Minibinder variants against a DUF3793 domain-containing protein from Bacillota

Target sequence: MPLSAHEFERRLIFYASPTLTKLKVACMYNLNDLDDLEECIDYYNEILNKKDIYLKVLSIKGRSMIYVYQKEKLNKLCSCTQIQKIFKQYDYNCTSLETLIIDLQKRLNSNGFPHEIGLFLGYPMTDVLGFIEGRKHLSAGYWKVYSHVKNCQQTFDKYHKCTHELCKRFNQGESIEQICRYV

Starting binder sequence: MSKELLEYLKDELSFLISYDGGKYGNFMYEIGLYDPEDKKYYFIDSVEEEDEDGNVKKLKLLKYDEDGETSDSPDNIYYAIFDDDYNVTIIKQ

All structures and binding outcomes here were computed, and none was measured.

Mutant 1. Binder isoleucine 31, a loop residue that grazed target Asn30, was changed to valine. Predicted affinity held steady, and the starting design was kept. Valine made the same faint contact, so the missing methyl group probably contributed little.

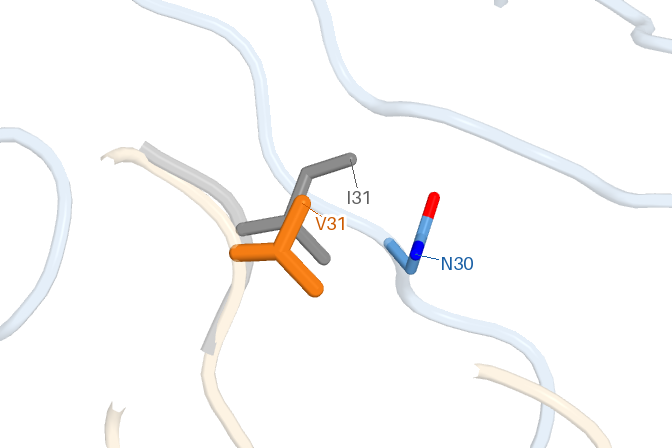
Isoleucine 31 to valine beside target Asn30, with the old side chain gray, the new one orange and the target blue. Here and below, any dashes link polar atoms that lie close in one sampled model; the text goes by what most predictions agree on, which may be fewer bonds.

Mutant 2. Phenylalanine 27 went to tyrosine, and loop glutamates 66 and 69 to leucine. From the second helix, Phe27 had packed against target Phe113, Ile117 and Leu121; Glu66's backbone hydrogen-bonded to target Asn171, and Glu69 touched target His164. The mutant came out far behind in the prediction. It had no reliable placement. A hydroxyl may suit that hydrophobic patch poorly, though the loop changes could also be responsible.

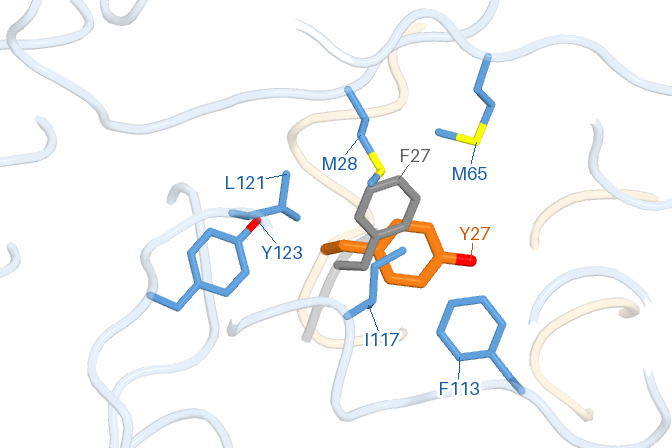
Phenylalanine 27 to tyrosine among target Phe113, Ile117 and Leu121.

Mutant 3. The changes were glutamate 12 to aspartate, tyrosine 41 to phenylalanine and glycine 68 to alanine. Glu12 had hydrogen-bonded to target Asn30 and salt-bridged Arg63, Tyr41 lay against target Phe14 and Tyr15, and Gly68 brushed target Phe14, His164 and Cys167. Predicted affinity fell sharply. The binding geometry was uncertain, and no single change could be blamed.

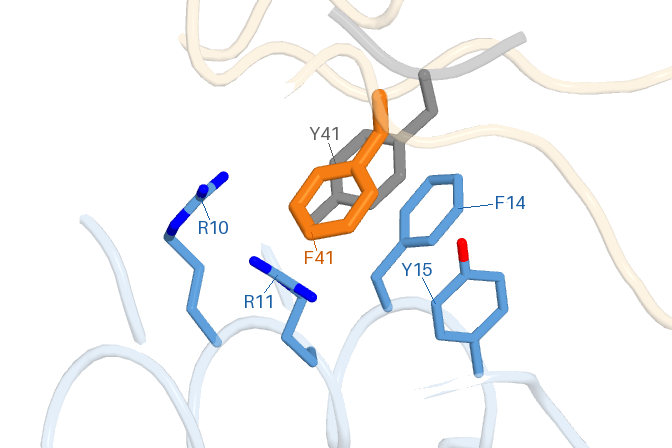
Tyrosine 41 to phenylalanine near target Arg10, Arg11, Phe14 and Tyr15.

Mutant 4. Glutamate 30 was changed to tryptophan, and the lightly contacting glycine 68 to serine. Glu30, in the second helix, had salt-bridged target Lys24 and hydrogen-bonded to Tyr123. This was expected to be a weaker binder. No dependable complex emerged, but losing the carboxylate that served both partners was a plausible cause.

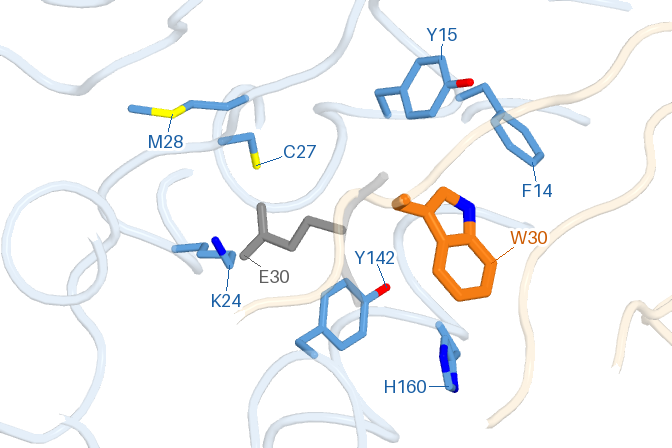
Glutamate 30 to tryptophan near target Tyr15, Lys24 and Cys27.

Mutant 5. Two loop residues changed, glycine 25 to tyrosine and aspartate 65 to valine. The first had skimmed target Phe131 and Lys144, the second target Phe14. Predicted affinity fell. The binder could not be placed with confidence; either change may have disturbed a loop's shape.

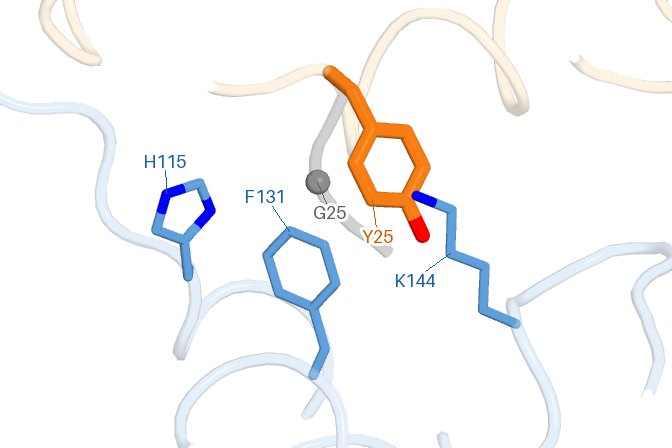
Glycine 25 to tyrosine, overlaid on the earlier design's pose, near target His115, Phe131 and Lys144.

Mutant 6. Phenylalanine 15 went to arginine, tyrosine 19 to phenylalanine and phenylalanine 27 to isoleucine. In the first helix, Phe15 had rested on target Arg63, while Tyr19 touched target Ile60, Lys61, Leu108 and Phe113 and hydrogen-bonded to Leu108's backbone. Phe27 occupied the hydrophobic patch. The mutant came out level in the prediction and was not kept. Ile27 preserved the patch contacts, but Arg15 sat near the like charge of target Arg63, and Phe19 retained only target Lys61 and Phe113. These apparent losses left the tie unexplained.

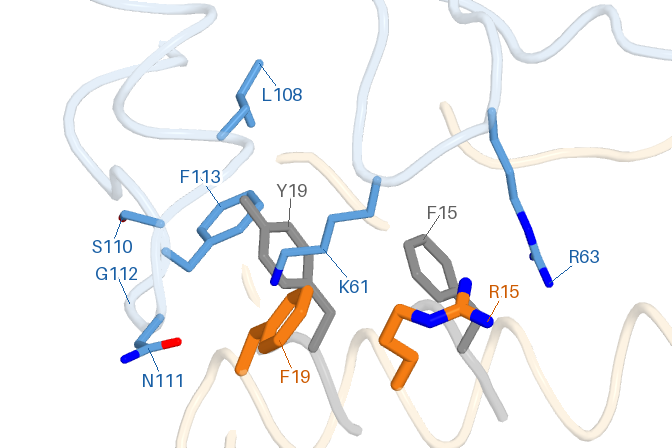
Tyrosine 19 to phenylalanine and phenylalanine 15 to arginine near target Lys61, Arg63, Leu108 and Phe113.

Mutant 7. Asparagine 26 was changed to glutamine, and glutamate 66 to leucine. Asn26 had nestled among target Tyr123, Phe131, Trp143 and Lys144, hydrogen-bonding to Lys144's backbone; Glu66's backbone bonded to target Asn171. The pair came out behind in the prediction. Its placement was unreliable. A longer amide might fit poorly, although Leu66 was equally suspect.

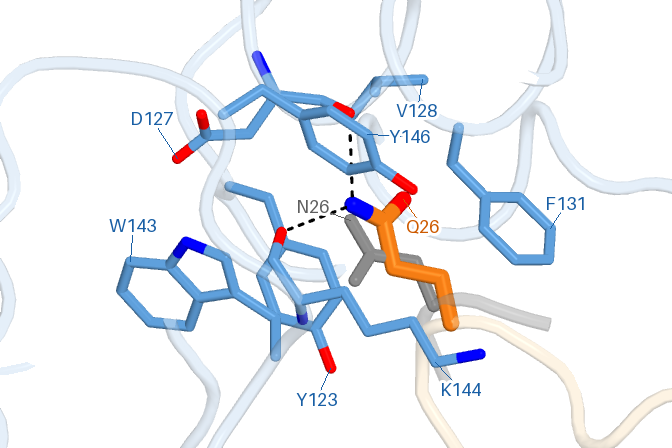
Asparagine 26 to glutamine among target Tyr123, Phe131, Trp143 and Lys144.

Mutant 8. Glutamate 69, which lay against target His164, was changed to aspartate. Predicted affinity dropped. The charge was unchanged, and there was no trustworthy geometry to explain the loss.

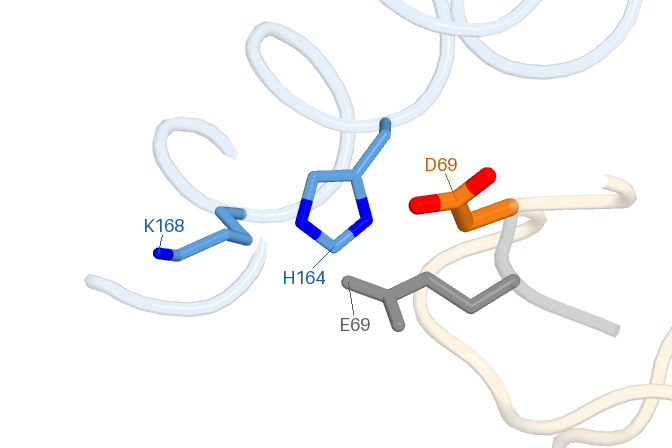
Glutamate 69 to aspartate near target His164 and Lys168.

Mutant 9. Tyrosine 34 went to asparagine, and glutamate 66 to tyrosine. Tyr34, on the first strand, had leaned on target Arg10 and Arg11, while Glu66's backbone bonded to target Asn171. The result was expected to be a weaker binder. Its contacts were uncertain, but asparagine probably could not cover the arginines as a ring did.

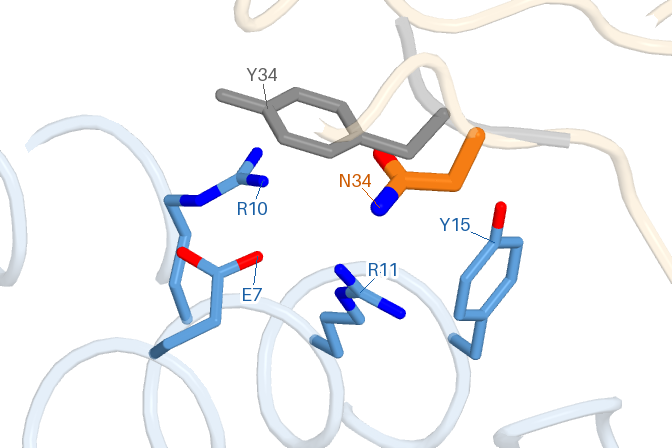
Tyrosine 34 to asparagine near target Glu7, Arg10 and Arg11.

Mutant 10. The changes were aspartate 20 to serine, tyrosine 41 to phenylalanine and phenylalanine 43 to lysine. Asp20 had grazed target Phe113 and His115, and both second-strand rings packed against target Phe14 and Tyr15. Predicted affinity rose sharply, and this replaced the start as the best design so far. Phe41 added target Arg10 and Arg11, while Ser20 and Lys43 kept their predecessors' contacts. Binder Tyr19 gained hydrogen bonds to the target backbone at Arg107 and Ser110, though binder Glu12 lost its bond to target Asn30. Better overall seating may explain the gain, which could not be assigned to one change.

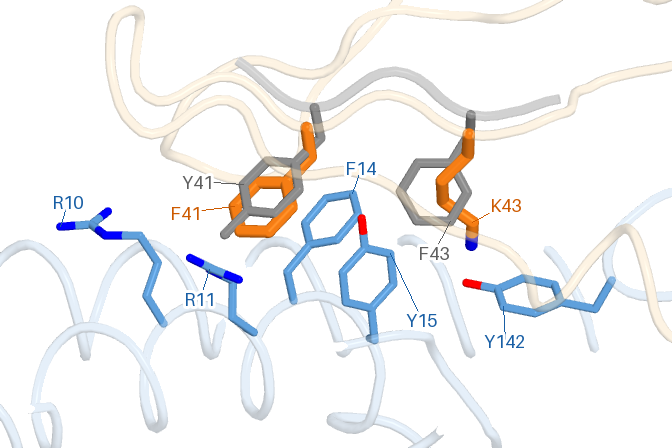
Tyrosine 41 to phenylalanine and phenylalanine 43 to lysine near target Arg10, Arg11, Phe14 and Tyr15.

Mutant 11. Phenylalanine 15 went to valine, asparagine 26 to threonine and phenylalanine 41 back to tyrosine. On the target, Phe15 had covered Ile60, Lys61 and Arg63; Asn26 touched Tyr123 and Trp143; and Phe41 met Arg10, Arg11, Phe14 and Tyr15. In the prediction, this fell far behind the best design so far. Val15 scarcely reached target Arg63, Thr26 traded target Trp143 for Lys144, and Tyr41 kept the same partners. Binder Tyr19 lost bonds to target Arg107 and Leu108, suggesting a loosened first helix.

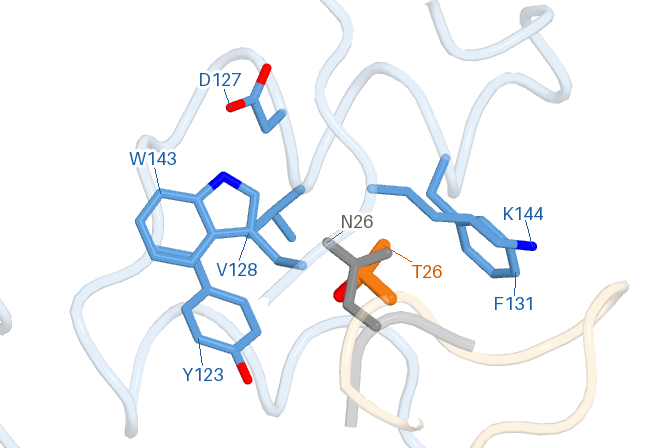
Asparagine 26 to threonine near target Tyr123, Trp143 and Lys144.

Mutant 12. Tyrosine 24 was changed to leucine, and phenylalanine 27 to valine. Tyr24's loop backbone had hydrogen-bonded to target Lys144, and Phe27 touched target Met28, Ile60, Met65, Phe113 and Ile117. Expected to be a stronger binder, this mutant was carried forward. Leu24 kept the backbone bond, and Val27 sat against target Phe113, Ile117 and Leu121. Binder Asn26 and Met28 gained contact with target Phe131 and Phe113, respectively, so the smaller side chains perhaps let the second helix settle better.

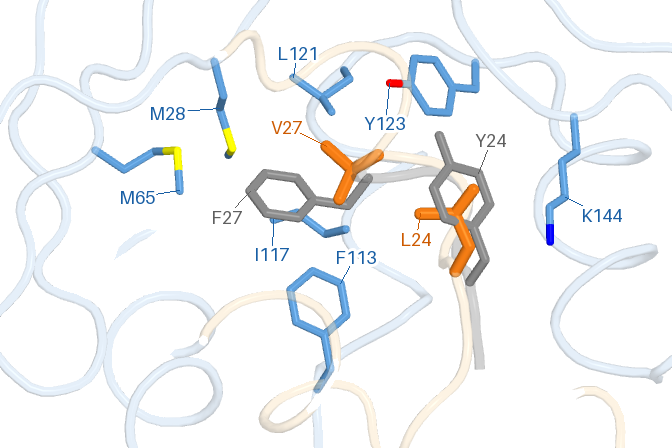
Phenylalanine 27 to valine and tyrosine 24 to leucine near target Phe113, Ile117, Leu121 and Lys144.

Mutant 13. Phenylalanine 15 went to valine and phenylalanine 41 to tyrosine, this time with Asn26 intact. Phe15 had covered target Ile60, Lys61 and Arg63, and Phe41 target Arg10, Arg11, Phe14 and Tyr15. Predicted affinity fell. Val15 missed target Ile60 and Tyr41 missed target Arg11, so thinner packing at either site could have been the cause.

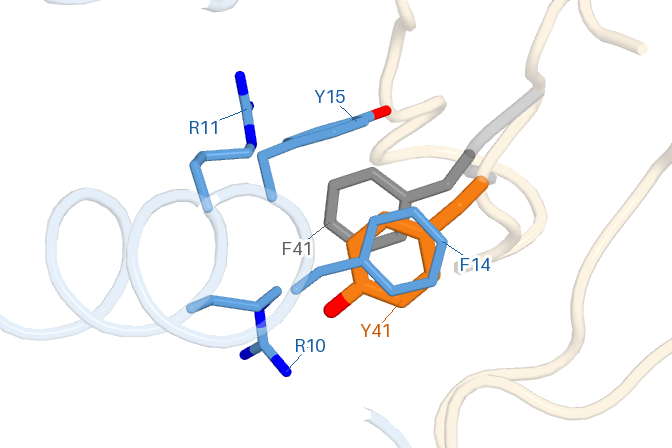
Phenylalanine 41 to tyrosine near target Arg10, Arg11, Phe14 and Tyr15.

Mutant 14. Leucine 33, a first-strand residue whose backbone hydrogen-bonded to target Tyr15, was changed to phenylalanine. It came out ahead in the prediction and became the best design so far. Phe33 made only that same bond, so its effect was probably indirect. Binder Tyr19 gained bonds to the target backbone at Arg107 and Ser110, and binder Glu12 packed against target Arg63, although some contacts elsewhere were lost.

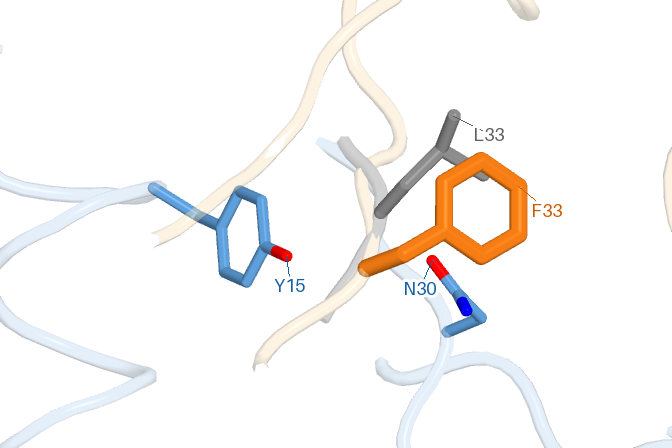
Leucine 33 to phenylalanine near target Tyr15 and Asn30.

Mutant 15. Glutamate 12, which packed against and salt-bridged target Arg63, was changed to isoleucine. Predicted affinity hardly moved, and the change was dropped. Ile12 kept the packing, and new hydrogen bonds from binder Tyr8 to target Asn30 and Asn32 may have offset the lost salt bridge.

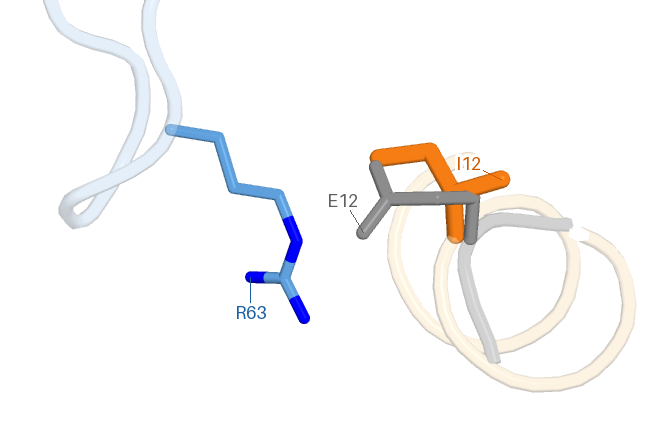
Glutamate 12 to isoleucine beside target Arg63.

Mutant 16. Glutamate 69, which now both touched and hydrogen-bonded to target His164, was changed to threonine. The prediction was about even, so glutamate stayed. Thr69 kept the contact without the bond. Neither length nor charge seemed essential here, so aspartate's earlier loss may have reflected its particular shape or the earlier sequence.

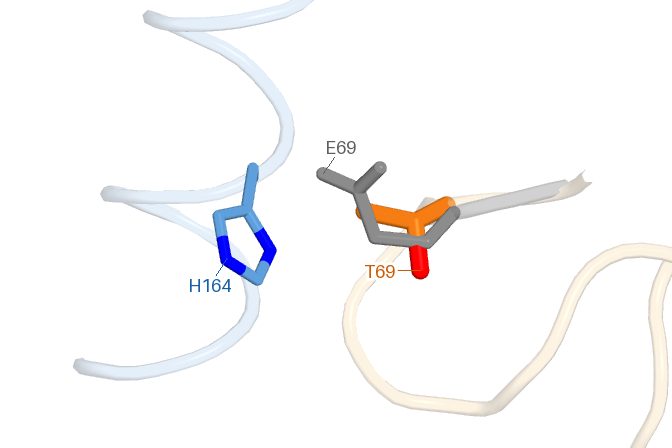
Glutamate 69 to threonine beside target His164.

Mutant 14 was the best overall, far ahead of the start in the prediction. It carried Ser20, Leu24, Val27, Phe33, Phe41 and Lys43.

Final sequence: MSKELLEYLKDELSFLISYSGGKLGNVMYEIGFYDPEDKKFYKIDSVEEEDEDGNVKKLKLLKYDEDGETSDSPDNIYYAIFDDDYNVTIIKQ

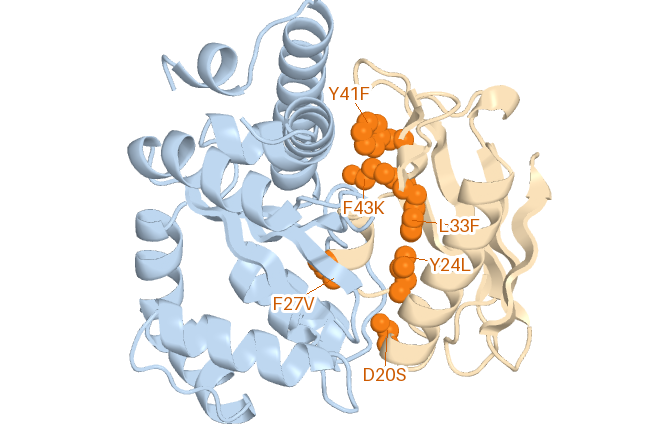
The final complex, with the target pale blue, the binder pale orange and side chains that differ from the start as orange spheres.

The predictions favored aromatic binder residues at several sites: Phe15 over target Ile60, Lys61 and Arg63, and Tyr34 and Phe41 along the target helix from Arg10 to Tyr15. They favored a compact hydrophobic residue at binder position 27, facing target Phe113, Ile117 and Leu121. Polar anchors came from binder Tyr19 and Asn26, bonded to the target backbone, and binder Glu30, paired with target Lys24. Only Phe33 improved the prediction as a lone change; the other preferences were inferred from combinations.

Binder positions 12, 31 and 69 tolerated isoleucine, valine and threonine, respectively. The predictions disfavored aspartate at 69, valine at 15 together with tyrosine at 41, and combinations that put tyrosine at 27 or replaced binder Gly25, Asn26, Glu30, Tyr34, Glu66 or Gly68.